The target is a bacterial cupin type-2 domain-containing protein.

Target sequence: MSHKTDAVLLQPSQMKERIPGPGGERFHIGLLRGELQVELYVPENEDLQKPHSRDECYVVIQGSGRFVMGDQIVPFEAGDFLFVPAGMEHRFIDFGDRLEAWVIFYGPEGGG

Starting nanobody, numbered sequentially along the chain: EVQLVESGGGLVQAGGSLRLSCVASGITIEDDSMAWYRQPPGNERDWVATILGEELKYADSVKGRFTVSRDNAKNTLYLQMNSLEPEDTATYYCWDDFRRIWGQGTLVTVSS

In silico complex, binder last:
């Protein structure tokens, strides 16, 4: 969860200490401000996410594998940027225990 | 349009009870990991309870007093809150973990 701040630095090493979350979540929300939500996402074994209602970006911090985006399956590696429009089926597959990614939700429900 | 809409909040005296509802539209929540969070005034949004299938998890601060449940026929998530304390005062949010959707929140105020 975001704190009342002006500017912030979010460090994956510190955020990972909060994963799994208390409900077993494999993500930690580091910033929640208006229509902006930033998470560290650390899926384990299986990525069970479903289509999201907002546009979202991933920045892969660590790990490699494949990513399902709609009807496509593409390889990814650390440093890659992924954009997924609202409503599109997506998930990481064929990844190990070392996958870490920033997730940035931005904009209105239903997407831009 | 996909949305989660909470209701049932209000002013209640300590020791009282409230039942919160979260009605989902545009999605079916039956197979999703669903949660309640709460945000006390001036503080971070805190995890309260999670339901996935038949598995229920609760924050220590609410265990034994709050019950999360789901009515799949009504596509509705519930939070039964008993033995309310002033520390339970917060805006309560419904959350779909797999789809990363927040509700707009319902305010609960517990007076001493």
């Amino acid at each position: 969860m975001s704190h009342k701040t002006d500017a912030v630095l979010l460090q994956p090493s510190q955020m990972k200490e909060r994963i799994p979350g208390p409900g077993g979540e494999r993500f930690h929300i580091g910033l929640l401000r208006g229509e902006l939500q930033v998470e560290l996402y650390v899926p384990e074994n299986e990525d069970l996410q479903k289509p999201h209602s907002r546009d979202e970006c991933y920045v892969v911090i660590q790990g490699s594998g494949r990513f399902v985006m709609g009807d496509q399956i593409v390889p990814f590696e650390a440093g890659d940027f992924l954009f997924v429009p609202a409503g599109m089926e997506h998930r990481f597959i064929d990844f190990g225990d070392r996958l870490e990614a920033w997730v940035i939700f931005y904009g209105p429900e239903g997407g831009g | 349009e996909v949305q989660l809409v909470e209701s049932g909040g209000g002013l209640v005296q300590a020791g009282g009870s409230l039942r919160l509802s979260c009605v989902a539209s545009g999605i079916t929540i039956e197979d999703d990991s669903m949660a309640w969070y709460r945000q006390p005034p001036g503080n971070e949004r805190d995890w309260v309870a999670t339901i996935l299938g038949e598995e229920l998890k609760y924050a220590d601060s609410v265990k034994g007093r709050f019950t999360v449940s789901r009515d799949n026929a009504k596509n509705t998530l519930y939070l039964q809150m008993n033995s309310l304390e002033p520390e339970d005062t917060a805006t309560y949010y419904c959350w779909d973990d797999f789809r990363r959707i927040w509700g707009q929140g319902t305010l609960v105020t517990v007076s001493s």

The structures here are computed rather than measured, so read every effect on binding as a prediction.

Q: What happens when the binder's CDR3 takes two substitutions, phenylalanine 98 to asparagine and arginine 99 to lysine?

A: The variant ranks worse than the starting design, which remains the incumbent. Phe98 lies against the target's Leu48 and Lys50 and makes backbone hydrogen bonds with Lys50 and His52, while Arg99 rests on Lys50 despite their like charges. The variant has no reliable placement on the target, and we cannot yet tell which substitution is responsible.

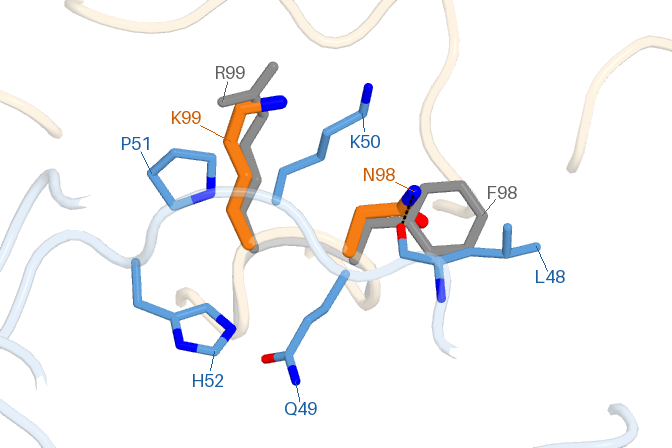
Phenylalanine 98 to asparagine and arginine 99 to lysine near the target's Leu48, Lys50 and His52, with old side chains gray, new ones orange and target residues blue. Each close-up shows one of several predicted models, with close polar atoms joined by dashes; some don't hold up in repeat predictions, and the text doesn't count them.

Q: How about aspartate 31 to tyrosine in CDR1, with arginine 100 to leucine in CDR3?

A: This pair comes out behind in the prediction. Asp31 only grazes the target's Lys50, but Arg100 packs against the target's Phe27, Glu39, His52 and Phe105 and forms a salt bridge with Glu39. Leucine cannot supply that charge, a plausible reason why the modelled binding mode becomes uncertain.

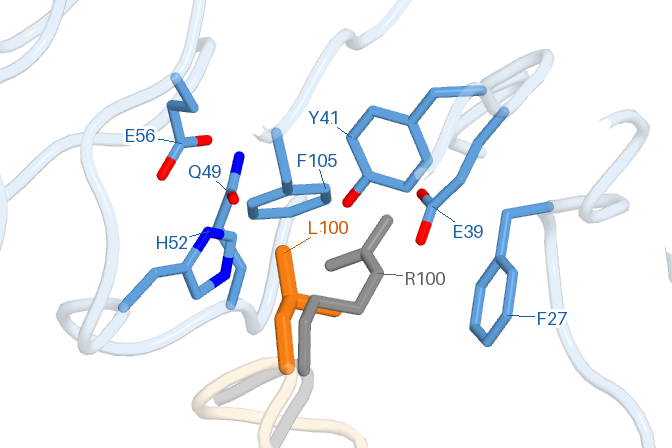
Arginine 100 to leucine, overlaid on the earlier pose, among the target's Phe27, Glu39, His52 and Phe105.

Q: Suppose CDR3 stays hydrophobic, with phenylalanine 98 to leucine and isoleucine 101 to valine?

A: The variant ranks about level, and the incumbent stays. Leu98 still touches the target's Lys50 but gives up Leu48 and the backbone hydrogen bonds, while Val101 loses a faint contact with the target's Ser53. Elsewhere, the binder's Arg45 reaches Leu32 and its Lys57 shifts from Gly23 to Pro22, though its Tyr37 loses a hydrogen bond to Glu25. Gains and losses may roughly cancel.

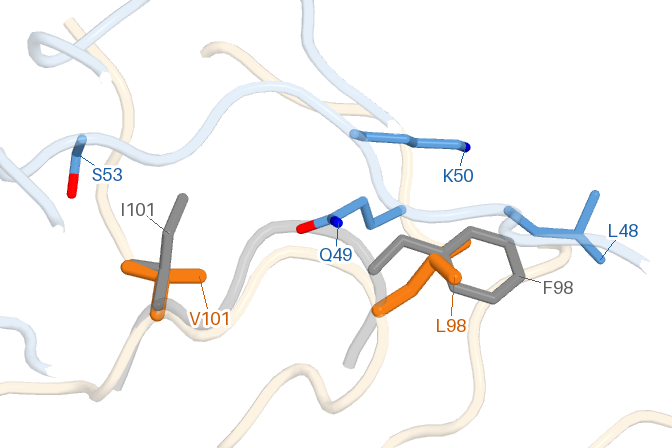
Phenylalanine 98 to leucine and isoleucine 101 to valine beside the target's Leu48, Lys50 and Ser53.

Q: What does removing a CDR3 charge do, with aspartate 97 to asparagine?

A: The ranking hardly moves, so the substitution is not kept. Asn97 retains the packing on the target's Phe27 and adds Glu25, which a neutral amide should approach more easily than a carboxylate. The binder's Arg45 and Trp102 also reach Leu32, but other contacts go, including the hydrogen bond from its Tyr37 to Glu25.

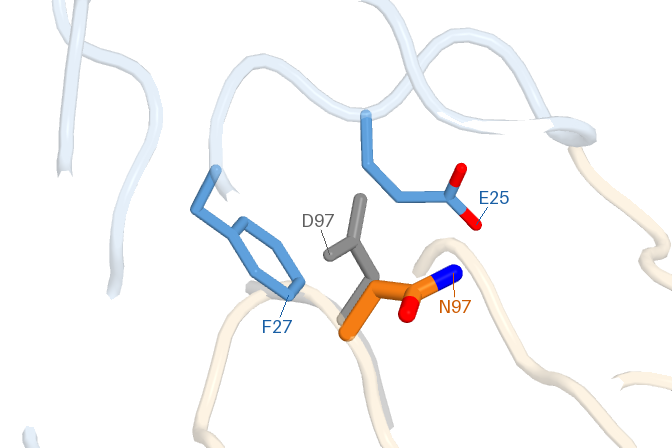
Aspartate 97 to asparagine beside the target's Glu25 and Phe27.

Q: And arginine 100 to leucine on its own?

A: It ranks worse. The prediction again fails to settle on a complex, so this substitution is enough to do harm without Tyr31. Leucine could suit the target's Phe27 and Phe105, but it would leave Glu39 without its charged partner.

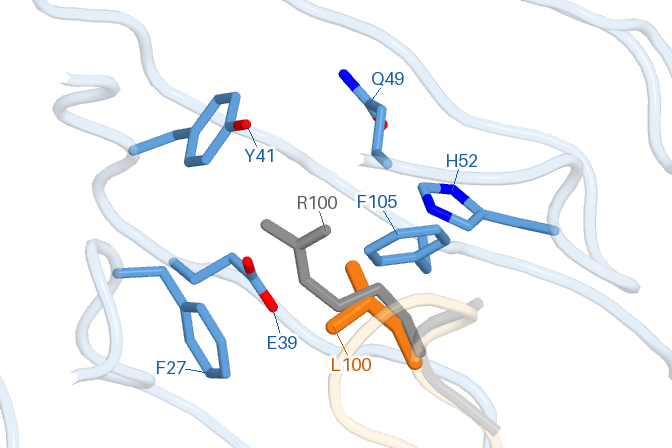
Arginine 100 to leucine near the target's Phe27, Glu39 and Phe105.

Q: What if three side chains shrink: aspartate 32 to serine in CDR1, plus tryptophan 95 to phenylalanine and arginine 100 to glycine in CDR3?

A: The variant comes out behind, with no dependable binding mode. In the incumbent, Asp32 forms a salt bridge with the target's Lys50, Trp95 packs on Phe27, and Arg100 pairs with Glu39. Both charge pairs become impossible and an aromatic surface gets smaller, so we cannot assign the loss to one position.

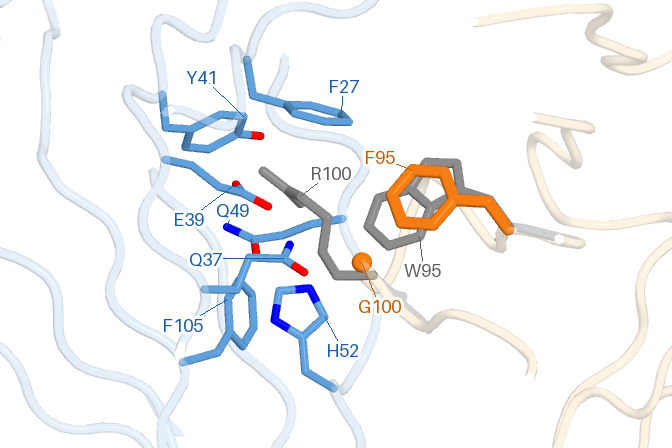
Arginine 100 to glycine and tryptophan 95 to phenylalanine, overlaid on the earlier pose, near the target's Phe27, Glu39 and Phe105.

Q: How does arginine 99 to lysine fare alone?

A: Worse than the incumbent, and its position on the target is uncertain. Both side chains are positive, so the like charge beside the target's Lys50 does not distinguish them. Arginine's flat guanidinium group may pack better or help shape CDR3, but the contacts do not settle this.

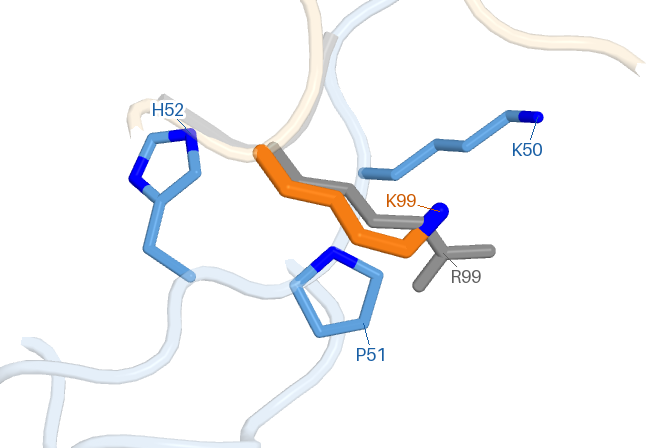
Arginine 99 to lysine near the target's Lys50 and His52.

Q: What about a side chain that branches nearer the backbone, arginine 100 to isoleucine?

A: The variant ranks worse and cannot be placed with confidence. Like leucine, isoleucine is shorter than arginine and uncharged. The target's pocket appears to need reach and a positive tip for Glu39, even with Phe27 and Phe105 lining it.

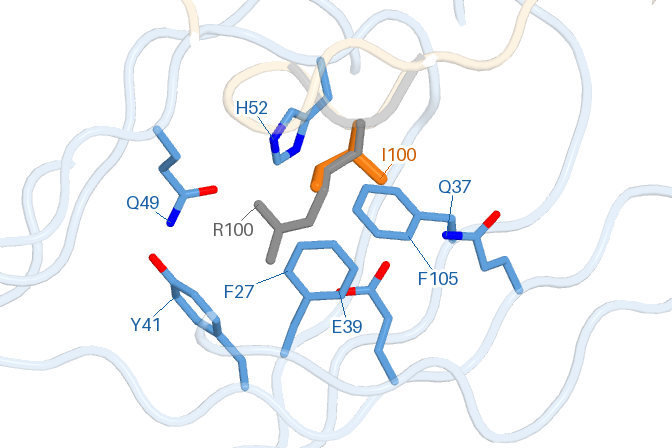
Arginine 100 to isoleucine among the target's Phe27, Glu39, His52 and Phe105.

Q: What follows from aspartate 31 to glycine in CDR1?

A: The prediction is about even, and the incumbent stands. Either residue only brushes the target's Lys50, and the binder's Val2 picks up a contact with Ser53. The Asp31 side chain seems to contribute little.

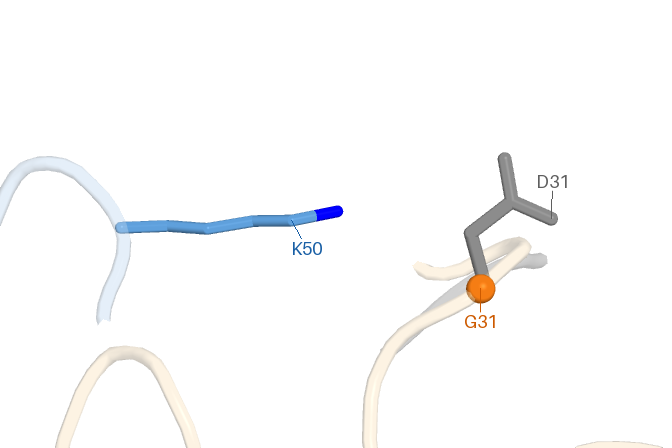
Aspartate 31 to glycine near the target's Lys50.

Q: Now take lysine 57 to tryptophan in CDR2, together with aspartate 97 to asparagine and arginine 100 to lysine. What do you expect?

A: This variant comes out ahead and becomes the incumbent, carrying all three forward. Where Lys57 touched only the target's Gly23, Trp57 covers Pro22 and Gly23 and hydrogen-bonds to the Pro22 backbone. A broad ring with an NH donor suits such an exposed loop. Asn97 hydrogen-bonds to the target's Glu25, and Lys100 preserves the pocket contacts and the Glu39 salt bridge.

The contacts from the binder's Arg45 and Trp102 to Leu32 reappear, while its Tyr37 again lets go of Glu25. Asn97 alone made little difference, but the other substitutions are not isolated, so the credit belongs to the set.

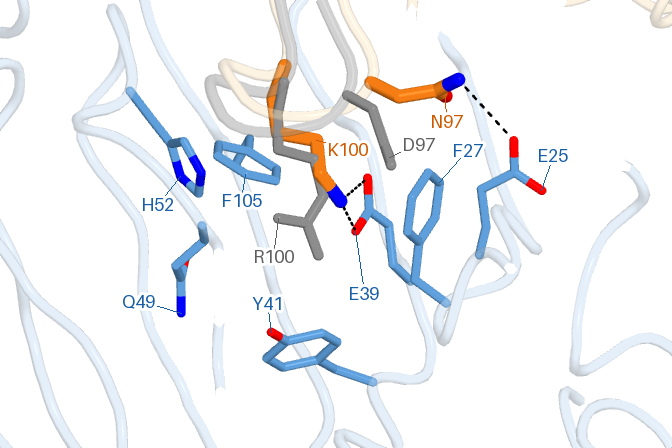
Arginine 100 to lysine and aspartate 97 to asparagine with the target's Glu25, Phe27, Glu39 and Phe105.

Q: What does leucine 52 to lysine do in CDR2?

A: It ranks better and is kept. Leu52 scarcely meets the target's Gly23, whereas Lys52 hydrogen-bonds to its backbone, which leucine's side chain cannot do. The binder's Trp95 also gains Ile29 and its Asn97 packs on Glu25, suggesting a closer fit overall.

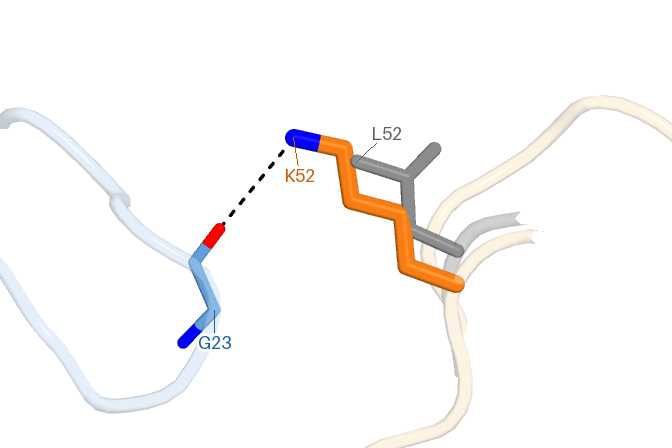
Leucine 52 to lysine beside the target's Gly23.

Q: And threonine 50 to valine, in the same loop?

A: The variant comes out ahead in the prediction and takes over as the incumbent. Thr50 makes only glancing contact with the target's Pro22 and Glu25, while Val50 packs against Pro22. Replacing a hydroxyl with a methyl group plausibly suits the nonpolar proline ring. A salt bridge also forms between the binder's framework Asp46 and the target's Arg18.

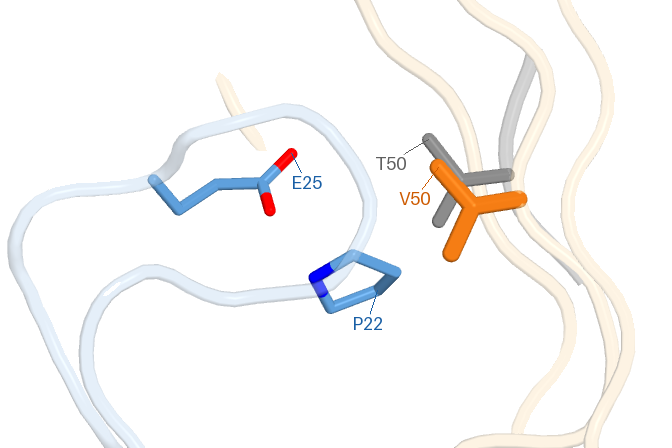
Threonine 50 to valine near the target's Pro22 and Glu25.

Q: How do glycine 53 to lysine in CDR2 and isoleucine 101 to glutamine in CDR3 fare together?

A: They rank worse. The binder's position 53 has no lasting target contact before or after. Gln101 gains a hydrogen bond to the target's Ser53, where Ile101 only skimmed Ser53 and Glu109. These contacts do not explain the decline, though losing glycine might strain CDR2.

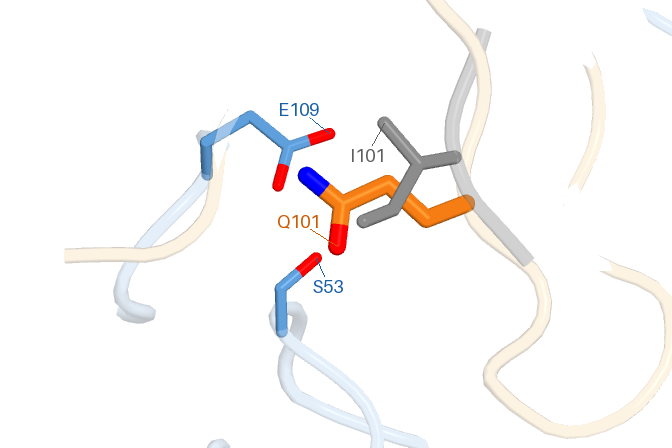
Isoleucine 101 to glutamine near the target's Ser53 and Glu109.

Q: What about lysine 100 to valine with isoleucine 101 to asparagine?

A: The variant falls far behind, with no trustworthy model of the complex. Ile101 is peripheral, but Lys100 packs on the target's Phe27, His52 and Phe105, pairs with Glu39 and makes a backbone hydrogen bond with Arg54. Valine is the likelier cause, given the other uncharged residues tried here, although Asn101 may contribute.

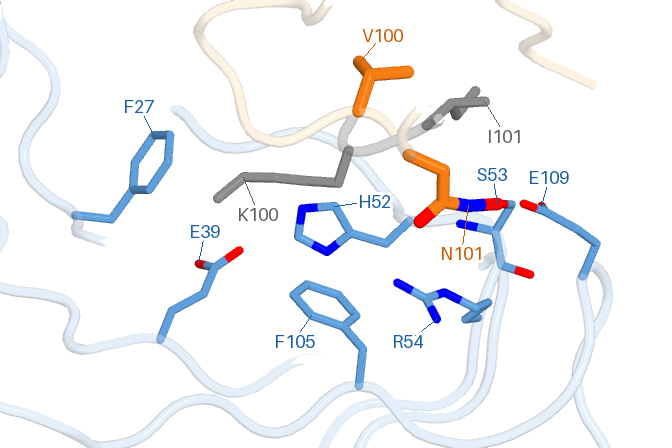
Lysine 100 to valine and isoleucine 101 to asparagine near the target's Phe27, Glu39, Ser53 and Phe105.

Q: What happens with serine 33 to arginine in CDR1?

A: It ranks far worse. Ser33 hydrogen-bonds to the target's Glu25, while Arg33 forms a salt bridge there and a hydrogen bond to the Pro22 backbone. However, the binder's Lys52 and Trp57 lose their hydrogen bonds to that loop, and its Trp95 loses Ile29. The bulky arginine probably displaces its neighbors, costing more than the new bonds repay.

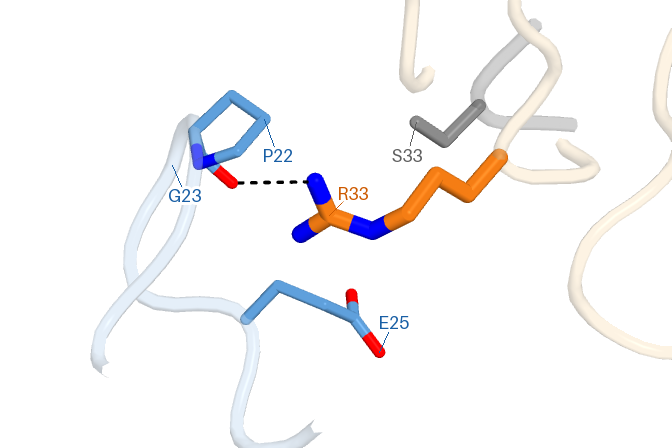
Serine 33 to arginine beside the target's Pro22, Gly23 and Glu25.

Q: And if CDR3 takes arginine 99 to histidine?

A: The variant comes out far behind. Arg99 now only brushes the target's His52, and His99 does little more, grazing Ser53 too. Yet the binder's Asn97 loses its packing on Glu25, and its Lys100 loses Phe27. Since lysine also ranked worse here, arginine may be holding CDR3 in shape for its neighbors.

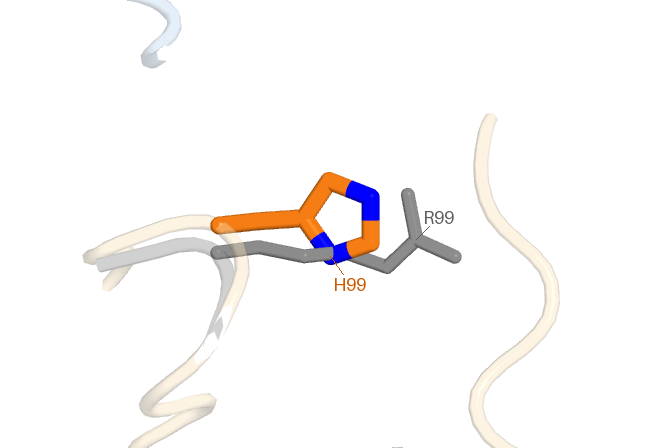
Arginine 99 to histidine, with no target residue close enough to be drawn.

Q: What if a whole side chain goes, with phenylalanine 98 to glycine?

A: The two rank about the same, and the incumbent is retained. Packing on the target's Lys50 gives way to a backbone hydrogen bond with His52. As leucine also suggested, the aromatic ring seems dispensable.

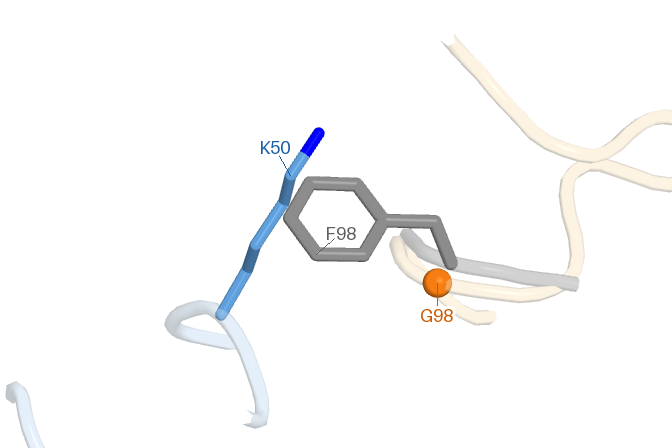
Phenylalanine 98 to glycine beside the target's Lys50.

Q: How about glutamate 55 to lysine in CDR2, with phenylalanine 98 to aspartate?

A: This variant ranks better, and both substitutions are kept. The binder's position 55 makes no persistent target contact with either residue. Asp98 keeps the packing on the target's Lys50 and adds a backbone hydrogen bond with His52. Its negative charge may suit Lys50, though no salt bridge between them is modelled, and its effect cannot be separated from that of Lys55.

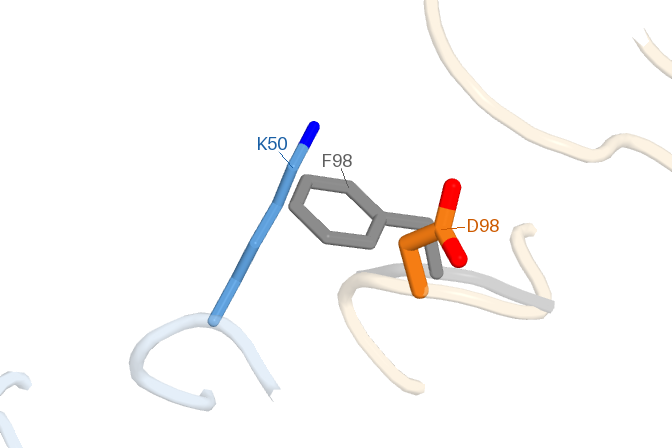
Phenylalanine 98 to aspartate beside the target's Lys50.

That variant is the best overall, ranking far better than the start with a confidently predicted interface. It carries Val50, Lys52, Lys55, Trp57, Asn97, Asp98 and Lys100.

Final sequence: EVQLVESGGGLVQAGGSLRLSCVASGITIEDDSMAWYRQPPGNERDWVAVIKGEKLWYADSVKGRFTVSRDNAKNTLYLQMNSLEPEDTATYYCWDNDRKIWGQGTLVTVSS

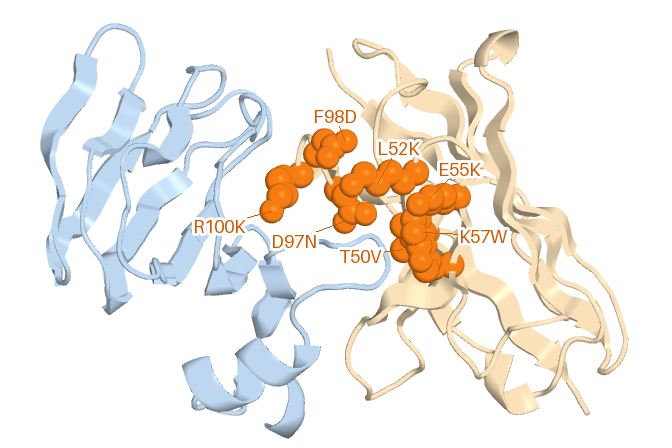
The final complex, with the target pale blue, the binder pale orange and side chains that differ from the start as orange spheres.

Q: So what does this target want from a binder?

A: The predictions favor a long, positive side chain at binder position 100, reaching among the target's Phe27, His52 and Phe105 to pair with Glu39. Beside it, they favor keeping Arg99, while position 98 tolerates varied side chains. The binder's Asp32 and Asp98 face the target's Lys50, and neutral Asn97 sits against Glu25 and Phe27.

On the target's Pro22 and Gly23 loop, the favored designs combine nonpolar packing from Val50 and Trp57 with hydrogen bond donors for the backbone. Lys52 helps when introduced, though its bond is not evident in the final model. The binder's Trp95, Trp102 and Arg45 together cover the target's Phe27, Ile29 and Leu32, and its Asp46 pairs with Arg18.

The predictions argue against short, uncharged residues at binder position 100, lysine or histidine at 99, and a bulky arginine at 33, where new bonds come at the expense of neighboring ones.